The nanobody (VHH) studied here covered a surface of a cyanobacterial nucleotidyltransferase formed by a largely hydrophobic helix, a neighbouring strand and nearby loops bearing charged side chains. All structures and binding outcomes were computed, not measured.

Target sequence: MKIDELLHEKREKILQIAQKHGAYNVRIFDLGVQDKPQLDEEVDFLVNLEPERSLLDQGGLLMELRDLLGCEVYVFTEAGLQEDYRDRVLKEAIPV

Starting binder sequence: EVQLVESGGGLVQAGGSLRLSCVASGIDISGTIMAWYRQPPGNERDWVATIADSTAYYADSVKGRFTVSRDNAKNTLYLQMNSLEPEDTATYYCWDYQNRIWGQGTLVTVSS

This is the structural model for those sequences.
């Protein structure tokens, strides 16, 4: 199954898992980076976190989405984006 | 510049133990999600363990035998490997999810 089809099929579950961890405004983006720990498809998520949520919630969200999708998953907040690509990612990210 | 340097690999007998280290520079590891991966000879790189803040997650194949931890004062990630099996033979890498960087790896060989 192509990653786009998988994201469409799992959209509601993705949003439920995000809400469980206090994440909202769930978007996806493409960094175009080639240096990955695995050769499989990956999904890069950009989220906002509710106040007082922490790296624990971000890590838990990452791990649950990884289990759901069966591929590598990254979860970023706007503040966690590196300066090199922050403006581009904020401009290009699309809603799930 | 972010750099990760793994060490502690070597040859060990089945049933033995090793502790791997990953020293980070250019970042504060307490502010990022860190992981260990391994690449067995002739195979794809497999996820081993992840640590986010104080919570650790493990692949089923290593649960109960491996422990990921960190020492924030030394900016170092650890992987304690106990009850090693020949199937644990691999090059082990640490990974920084936020900065998308990994080190050169450290080879672990477990002999039967």
């Amino acid at each position: 199954m192509k990653i786009d089809e998988l994201l469409h099929e799992k959209r509601e579950k993705i949003l439920q898992i995000a809400q469980k961890h206090g994440a909202y405004n769930v978007r996806i983006f493409d960094l175009g980076v080639q240096d990955k720990p695995q050769l499989d498809e990956e999904v890069d998520f950009l989220v906002n976190l509710e106040p007082e949520r922490s790296l624990l919630d971000q890590g838990g969200l990452l791990m649950e989405l990884r289990d759901l999708l069966g591929c590598e998953v990254y979860v970023f907040t706007e503040a966690g984006l590196q300066e090199d690509y922050r403006d581009r990612v904020l401009k290009e990210a699309i809603p799930v | 510049e972010v750099q990760l340097v793994e060490s502690g690999g070597g040859l060990v007998q089945a049933g033995g133990s090793l502790r791997l280290s990953c020293v980070a520079s250019g970042i504060d590891i307490s502010g990022t999600i860190m992981a260990w991966y391994r690449q067995p000879p002739g195979n794809e790189r497999d996820w081993v363990a992840t640590i986010a803040d104080s919570t650790a997650y493990y692949a089923d194949s290593v649960k109960g035998r491996f422990t990921v931890s960190r020492d924030n004062a030394k900016n170092t990630l650890y992987l304690q490997m106990n009850s090693l099996e020949p199937e644990d033979t691999a090059t082990y890498y640490c990974w920084d999810y936020q900065n998308r960087i990994w080190g050169q790896g450290t080879l672990v060989t477990v002999s039967s």

Residues were numbered sequentially along each chain, without an antibody numbering scheme. In the starting model, binder Ile33 (CDR1), Trp47 (framework) and Thr50, Asp53 and Tyr57 (CDR2) lay along the target helix running from Leu55 to Arg66. Binder Trp95, Tyr97 and Arg100 (CDR3) gathered around Tyr74 on the target strand. Each trial introduced substitutions into the best binder so far, called the reference, which was initially the starting design.

In trial 1, S30D+Y57R greatly reduced predicted binding. Binder Ser30 in CDR1 had only grazed target Leu55, whereas Tyr57 had rested on target Met63. The variant could not be placed reliably on the target. A charged arginine may have been a poor partner for methionine, but its effect was not separated from that of the new aspartate.

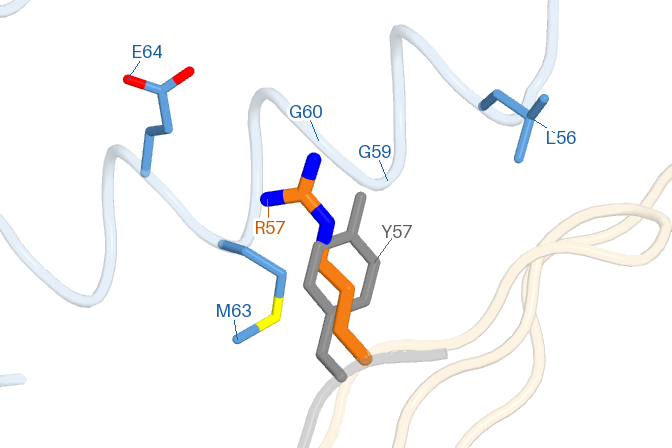
Y57R near target Leu56, Gly59, Gly60 and Met63, with the old side chain in gray, the new one in orange and target residues in blue. In every panel, a dashed line is a polar contact in that particular model; the text counts only contacts that most of the models share.

Trial 2, T55Y+R100S, scored far below the reference and gave no dependable binding geometry. Binder Thr55 in CDR2 had been marginal to target Leu56. Arg100, by contrast, had lain against target Leu31, Val33 and Tyr74 and formed salt bridges with Glu42 and Asp44. Serine was probably too short to cover this patch, although the bulky tyrosine could also have interfered.

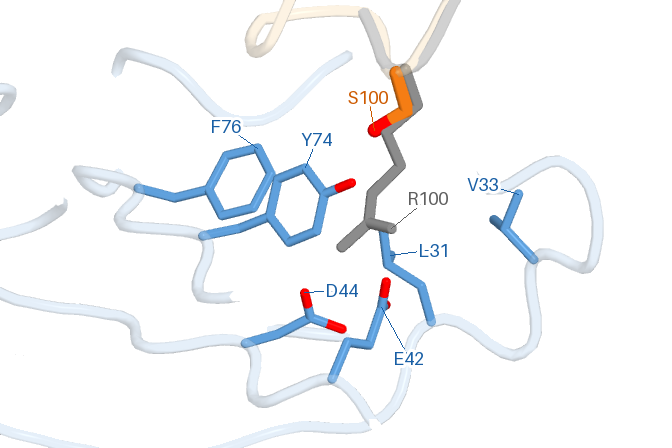
R100S overlaid on the reference pose, with target Leu31, Val33, Glu42, Asp44 and Tyr74.

With G31S+N99G in trial 3, predicted binding was essentially unchanged. Binder positions 31 (CDR1) and 99 (CDR3) skimmed target Leu55 and Gln82, respectively, both before and after, consistent with peripheral roles. Binder Tyr37 lost its packing on target Pro37 without evident cost. The reference was kept.

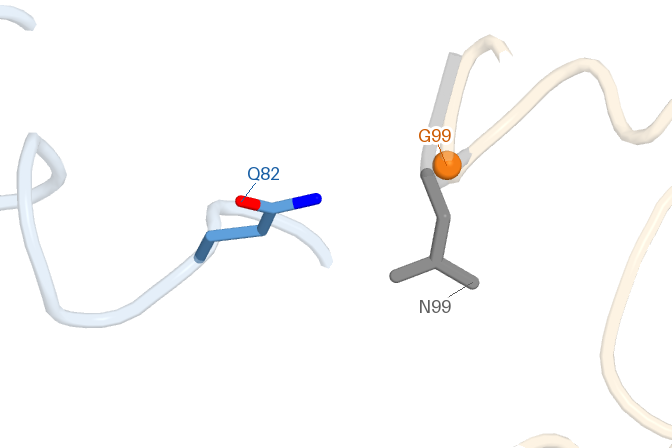
N99G beside target Gln82.

T50A+Y57D, in trial 4, sharply reduced predicted binding. Both original side chains had contacted target Met63, and the variant had no reliable placement. Shortening one and making the other acidic plausibly removed nonpolar cover from the methionine.

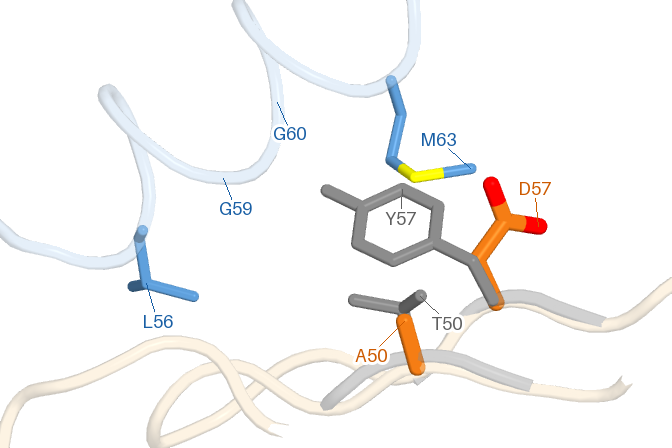
T50A+Y57D overlaid on the reference pose, with target Leu56, Gly59, Gly60 and Met63.

Trial 5 tested R100W alone, which scored far below the reference. The model no longer settled on a convincing complex. Tryptophan could not form the salt bridges to target Glu42 and Asp44, and its broad, rigid ring may have fitted poorly among target Leu31, Val33 and Tyr74.

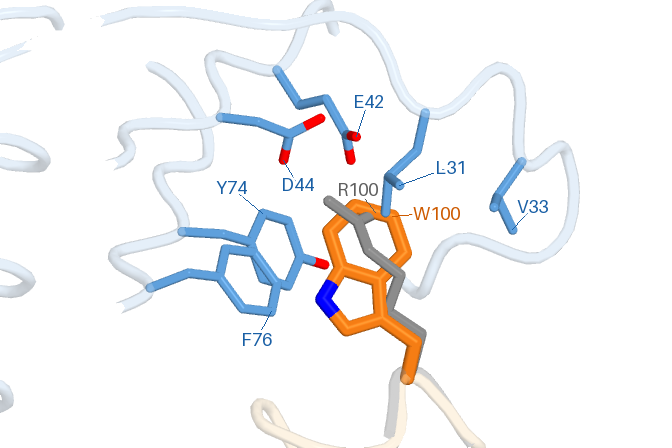
R100W overlaid on the reference pose, with target Leu31, Val33, Glu42, Asp44 and Tyr74.

Predicted binding fell steeply with D53P+Y97H in trial 6. Binder Asp53 had contacted target Leu56, and Tyr97 had spanned target Leu62 and Tyr74; the variant's position was uncertain. Proline could have distorted CDR2, and histidine offered a smaller ring, but this trial did not distinguish their effects.

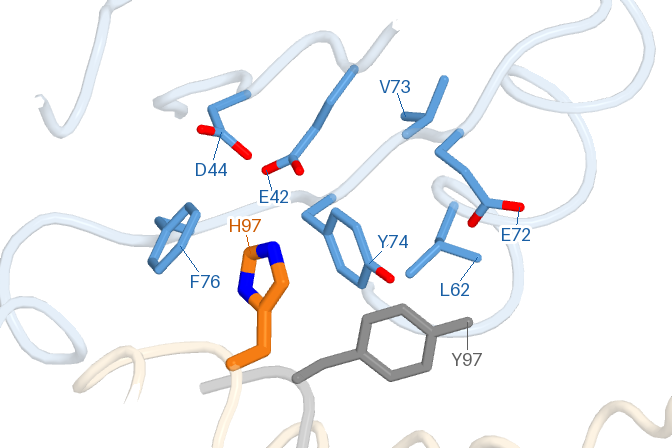
Y97H near target Leu62, Glu72, Val73 and Tyr74.

In trial 7, G31I+R100A scored far below the reference, again without a trustworthy complex. Alanine lacked both the reach and the charge with which Arg100 had engaged the patch around target Tyr74. Isoleucine also replaced a flexible glycine near target Leu55, so the loss could not be assigned to position 100 alone.

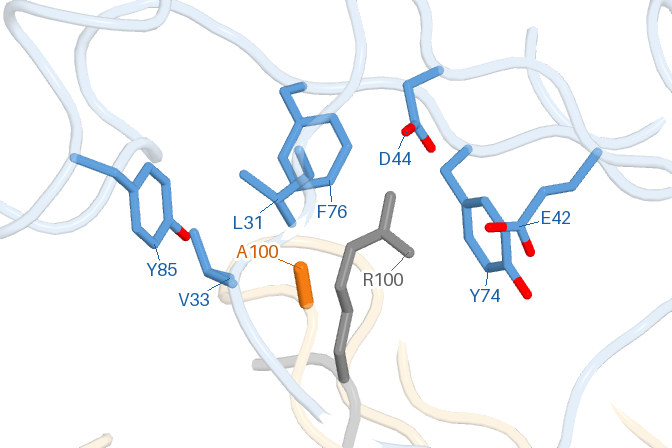
R100A near target Leu31, Val33, Glu42, Asp44 and Tyr74.

T55A improved predicted binding in trial 8 and became the reference. Like the threonine before it, binder Ala55 made only glancing contact with target Leu56, while binder Tyr37 lost its packing on target Pro37. The contacts did not explain the gain; a small, unbranched residue may simply have suited the CDR2 turn.

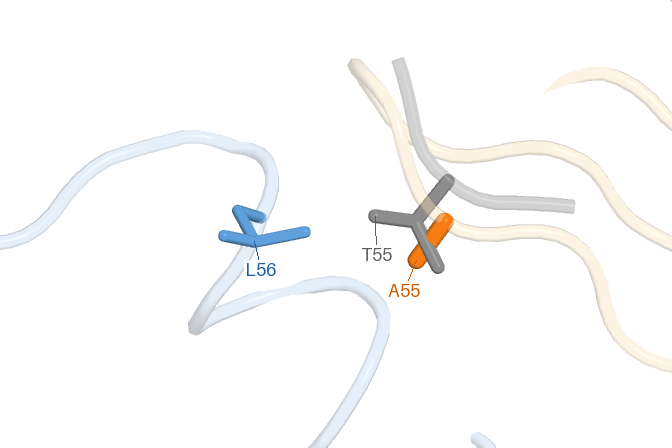
T55A beside target Leu56.

Trial 9 introduced Y97K, and predicted binding was greatly reduced. No credible binding geometry remained. The substitution replaced a neutral ring with a flexible, positively charged chain, which was probably unfavourable in the largely nonpolar space between target Leu62 and Tyr74.

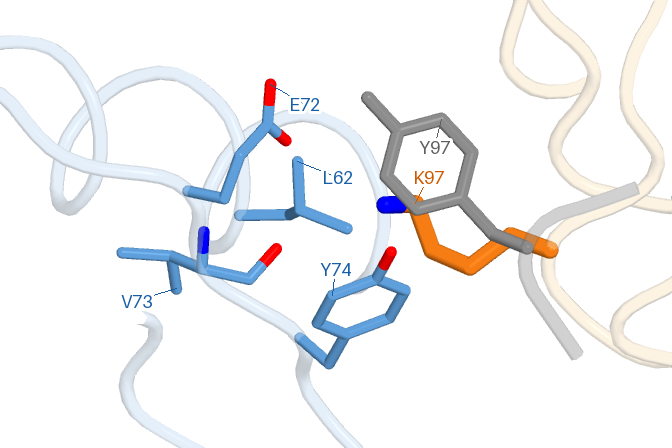
Y97K overlaid on the reference pose, with target Leu62, Glu72, Val73 and Tyr74.

Y97H, tested alone in trial 10, scored about level with the reference and was not adopted. Binder His97 preserved the packing on target Leu62 and Tyr74 and added a hydrogen bond to the backbone of target Val75, perhaps compensating for its smaller ring. This tolerance pointed to D53P as the likelier cause of the loss in trial 6, although the backgrounds differed at position 55.

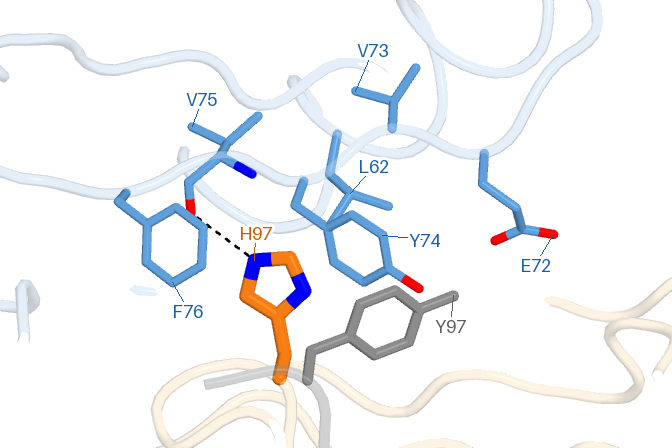
Y97H with target Leu62, Tyr74 and Val75.

In trial 11, A55L reduced predicted binding. The new leucine packed against target Leu56, which alanine had scarcely reached. Binder Trp95 also gained a hydrogen bond to target Tyr74, and a like-charge approach between binder Glu44 and target Asp40 disappeared. These apparently favourable changes did not account for the result, which nevertheless fitted a preference for a small residue at binder position 55.

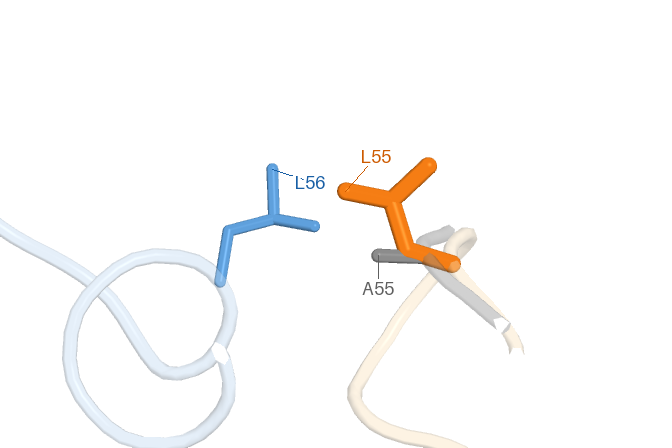
A55L beside target Leu56.

Y57W+R100I scored above the reference in trial 12, and both substitutions were carried forward. Binder Trp57 kept the contact with target Met63 and extended over Gly59 and Gly60, whose lack of side chains left room for a broad ring. Binder Ile100 gave up the salt bridges but contacted target Leu31, Val33, Lys36, Tyr74 and Phe76. Binder Tyr37 regained target Pro37, and Trp95 reached target Asp35 and Lys36.

The individual contributions were not isolated, but the salt bridges were dispensable in this combination. Together with the serine, alanine and tryptophan variants, the result suggested that position 100 required nonpolar bulk of a suitable shape, supplied either by isoleucine or by the aliphatic stem of arginine.

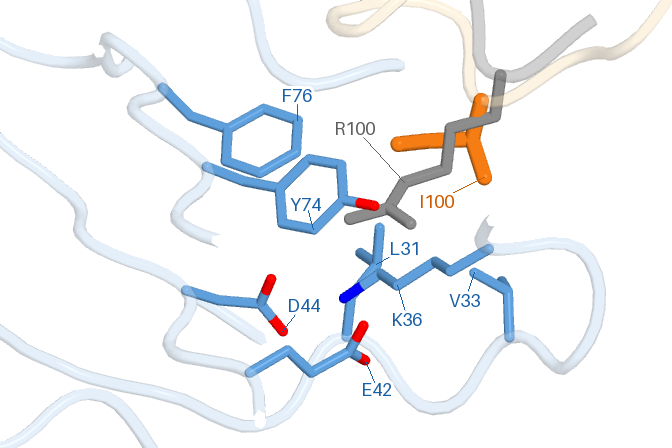
R100I with target Leu31, Val33, Lys36, Tyr74 and Phe76.

Predicted binding was reduced by T50M+Y97I in trial 13. Binder Met50 reached target Gly59 and Leu62 as well as Met63, while Ile97 kept target Tyr74 but lost Leu62. Binder Ile33 withdrew from target Leu55 and Gly59, and binder Arg45 took the place of Tyr37 against target Pro37. The longer methionine may have displaced its neighbours, or isoleucine may have been too short to link helix and strand.

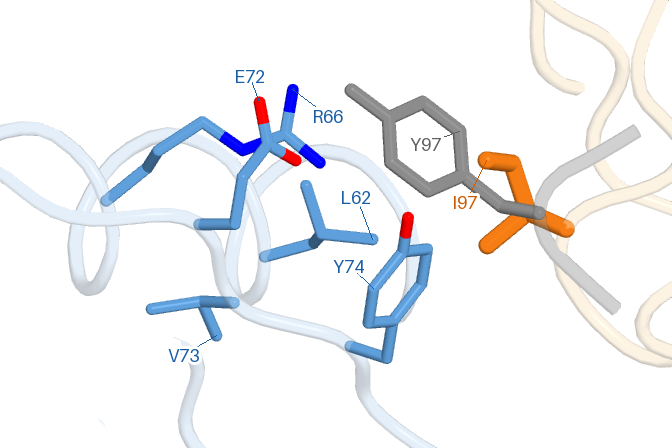
Y97I near target Leu62, Arg66, Glu72 and Tyr74.

Trial 14, W95F+Y97Q, left predicted binding about unchanged, and the reference stood. Binder Phe95 retained target Tyr74 but not Asp35, Lys36 or Pro37. Binder Gln97 held target Leu62 and Tyr74 and, like histidine, hydrogen-bonded to the Val75 backbone. Binder Ile33 lost target Gly59, and Ile100 lost target Tyr74. The new hydrogen bond may have offset the thinner packing, and position 97 evidently did not need an aromatic ring.

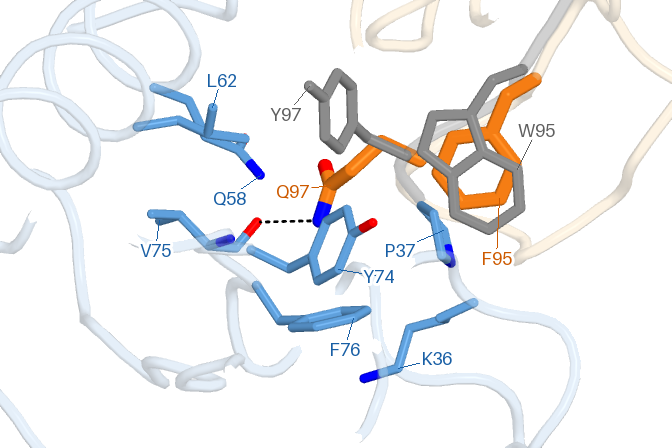
W95F+Y97Q with target Lys36, Pro37, Leu62, Tyr74 and Val75.

S54D+N99S scored below the reference in trial 15. Binder position 54 in CDR2 lost its faint contact with target Leu56, while position 99 still brushed target Gln82. Binder Ala52 gained packing on target Leu55, and Asp53 a hydrogen bond to the target Leu56 backbone, but Trp95 lost target Asp35 and Trp102 lost target Lys36. A second acidic residue beside Asp53 may have shifted CDR2, though the cause remained unresolved.

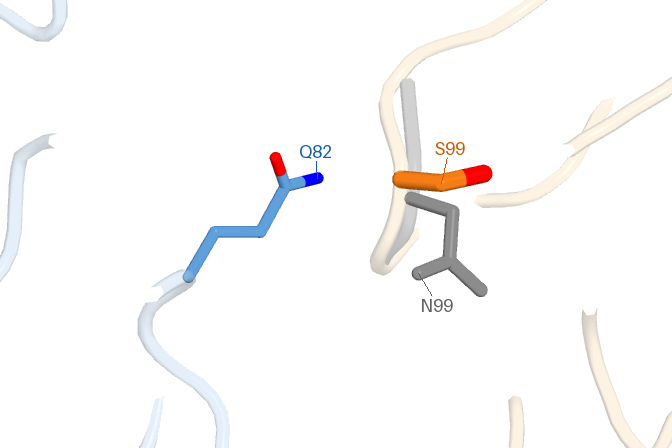
N99S beside target Gln82.

In trial 16, W57Y+Q98A greatly reduced predicted binding. The restored tyrosine touched target Met63 but no longer covered Gly59 or Gly60. In CDR3, binder Gln98 had hydrogen-bonded to target Gln58, whereas alanine merely approached target Gly80 and Gln82. The outcome was consistent with a benefit from tryptophan at position 57, but either substitution could have contributed.

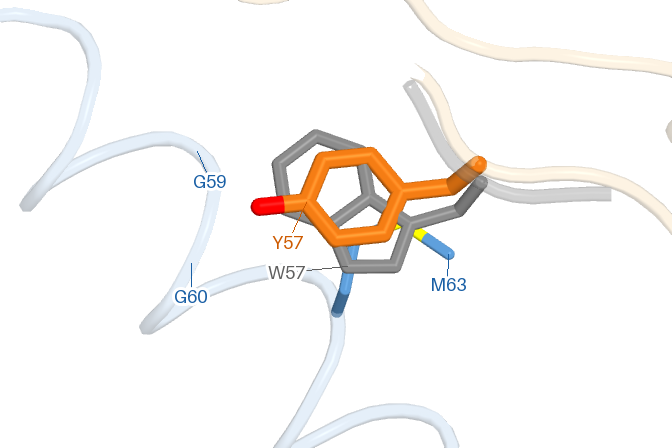
W57Y with target Gly59, Gly60 and Met63.

Trial 17 combined I33F+Y97F and scored far below the reference. Binder Phe33 kept target Gln58 and Gly59 but exchanged Leu55 for Leu62, while Phe97 retained tyrosine's packing partners. Binder Asp53, Trp95 and Ile100 lost target Leu55, Asp35 and Tyr74, respectively, although binder Arg45 gained target Pro37. The larger residue at position 33 may have shifted the interface, but a cost from removing the tyrosine hydroxyl could not be excluded.

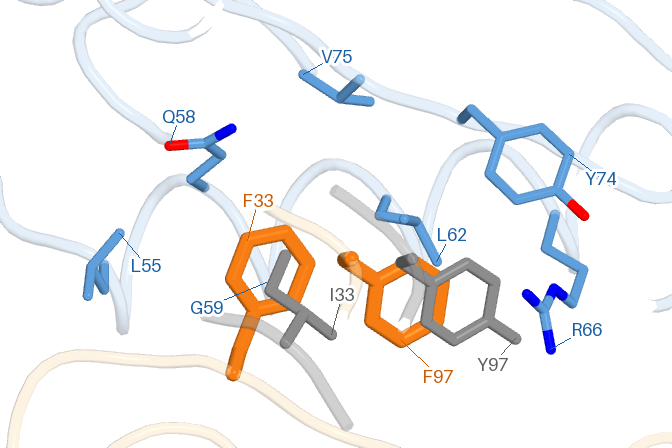
I33F+Y97F with target Leu55, Gln58, Gly59, Leu62 and Tyr74.

G31K+Q98L improved predicted binding in trial 18 and became the reference. Binder Lys31, like glycine, only grazed target Leu55. Binder Leu98 gave up the hydrogen bond to target Gln58 and sat loosely near target Leu55, Gln58, Val75 and Phe76, while Trp95 lost target Asp35. Leucine may have suited these mostly nonpolar surroundings, but the contacts offered no clear explanation, and neither substitution was tested alone.

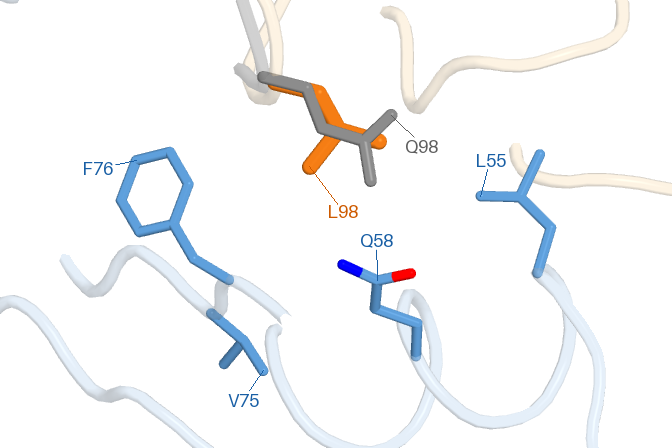
Q98L with target Leu55, Gln58, Val75 and Phe76.

This design, carrying G31K+T55A+Y57W+Q98L+R100I, was the best overall. It scored far above the starting binder, and its interface was modelled with confidence.

Final binder sequence: EVQLVESGGGLVQAGGSLRLSCVASGIDISKTIMAWYRQPPGNERDWVATIADSAAWYADSVKGRFTVSRDNAKNTLYLQMNSLEPEDTATYYCWDYLNIIWGQGTLVTVSS

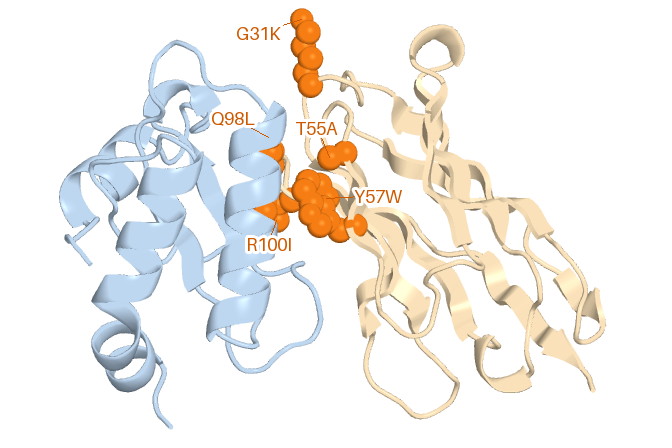
The whole final complex, with the target in pale blue, the binder in pale orange and side chains that differ from the start as orange spheres.

Overall, the predictions favoured closely fitted, mostly nonpolar coverage of the target helix and strand. On the helix, this came from binder Trp57 over target Gly59, Gly60 and Met63, supported by Thr50 and Trp47 at Met63, and from binder Ile33 and Asp53 near target Leu55. Around target Tyr74, the favoured arrangement was an aromatic residue at binder position 95, a medium-sized branched hydrophobe at 100, and an uncharged side chain at 97 that could both reach target Leu62 and form hydrogen bonds, such as tyrosine, histidine or glutamine. Binder framework residues Tyr37 and Trp102 completed the interface through hydrogen bonds to target Glu72 and the Asp35 backbone, respectively. At the rim, alanine was preferred at binder position 55, and Lys31 and Leu98 were favoured as a pair.

The clearest choices to avoid, each tested alone, were lysine at binder position 97, tryptophan at 100 and leucine at 55. Paired substitutions also argued, less directly, against charged residues at 57, very small residues at 100, proline at 53, aspartate at 54 and larger residues at 33 or 50. Additional contacts improved predicted binding only in some cases, and the best design did without the salt bridges of the starting one.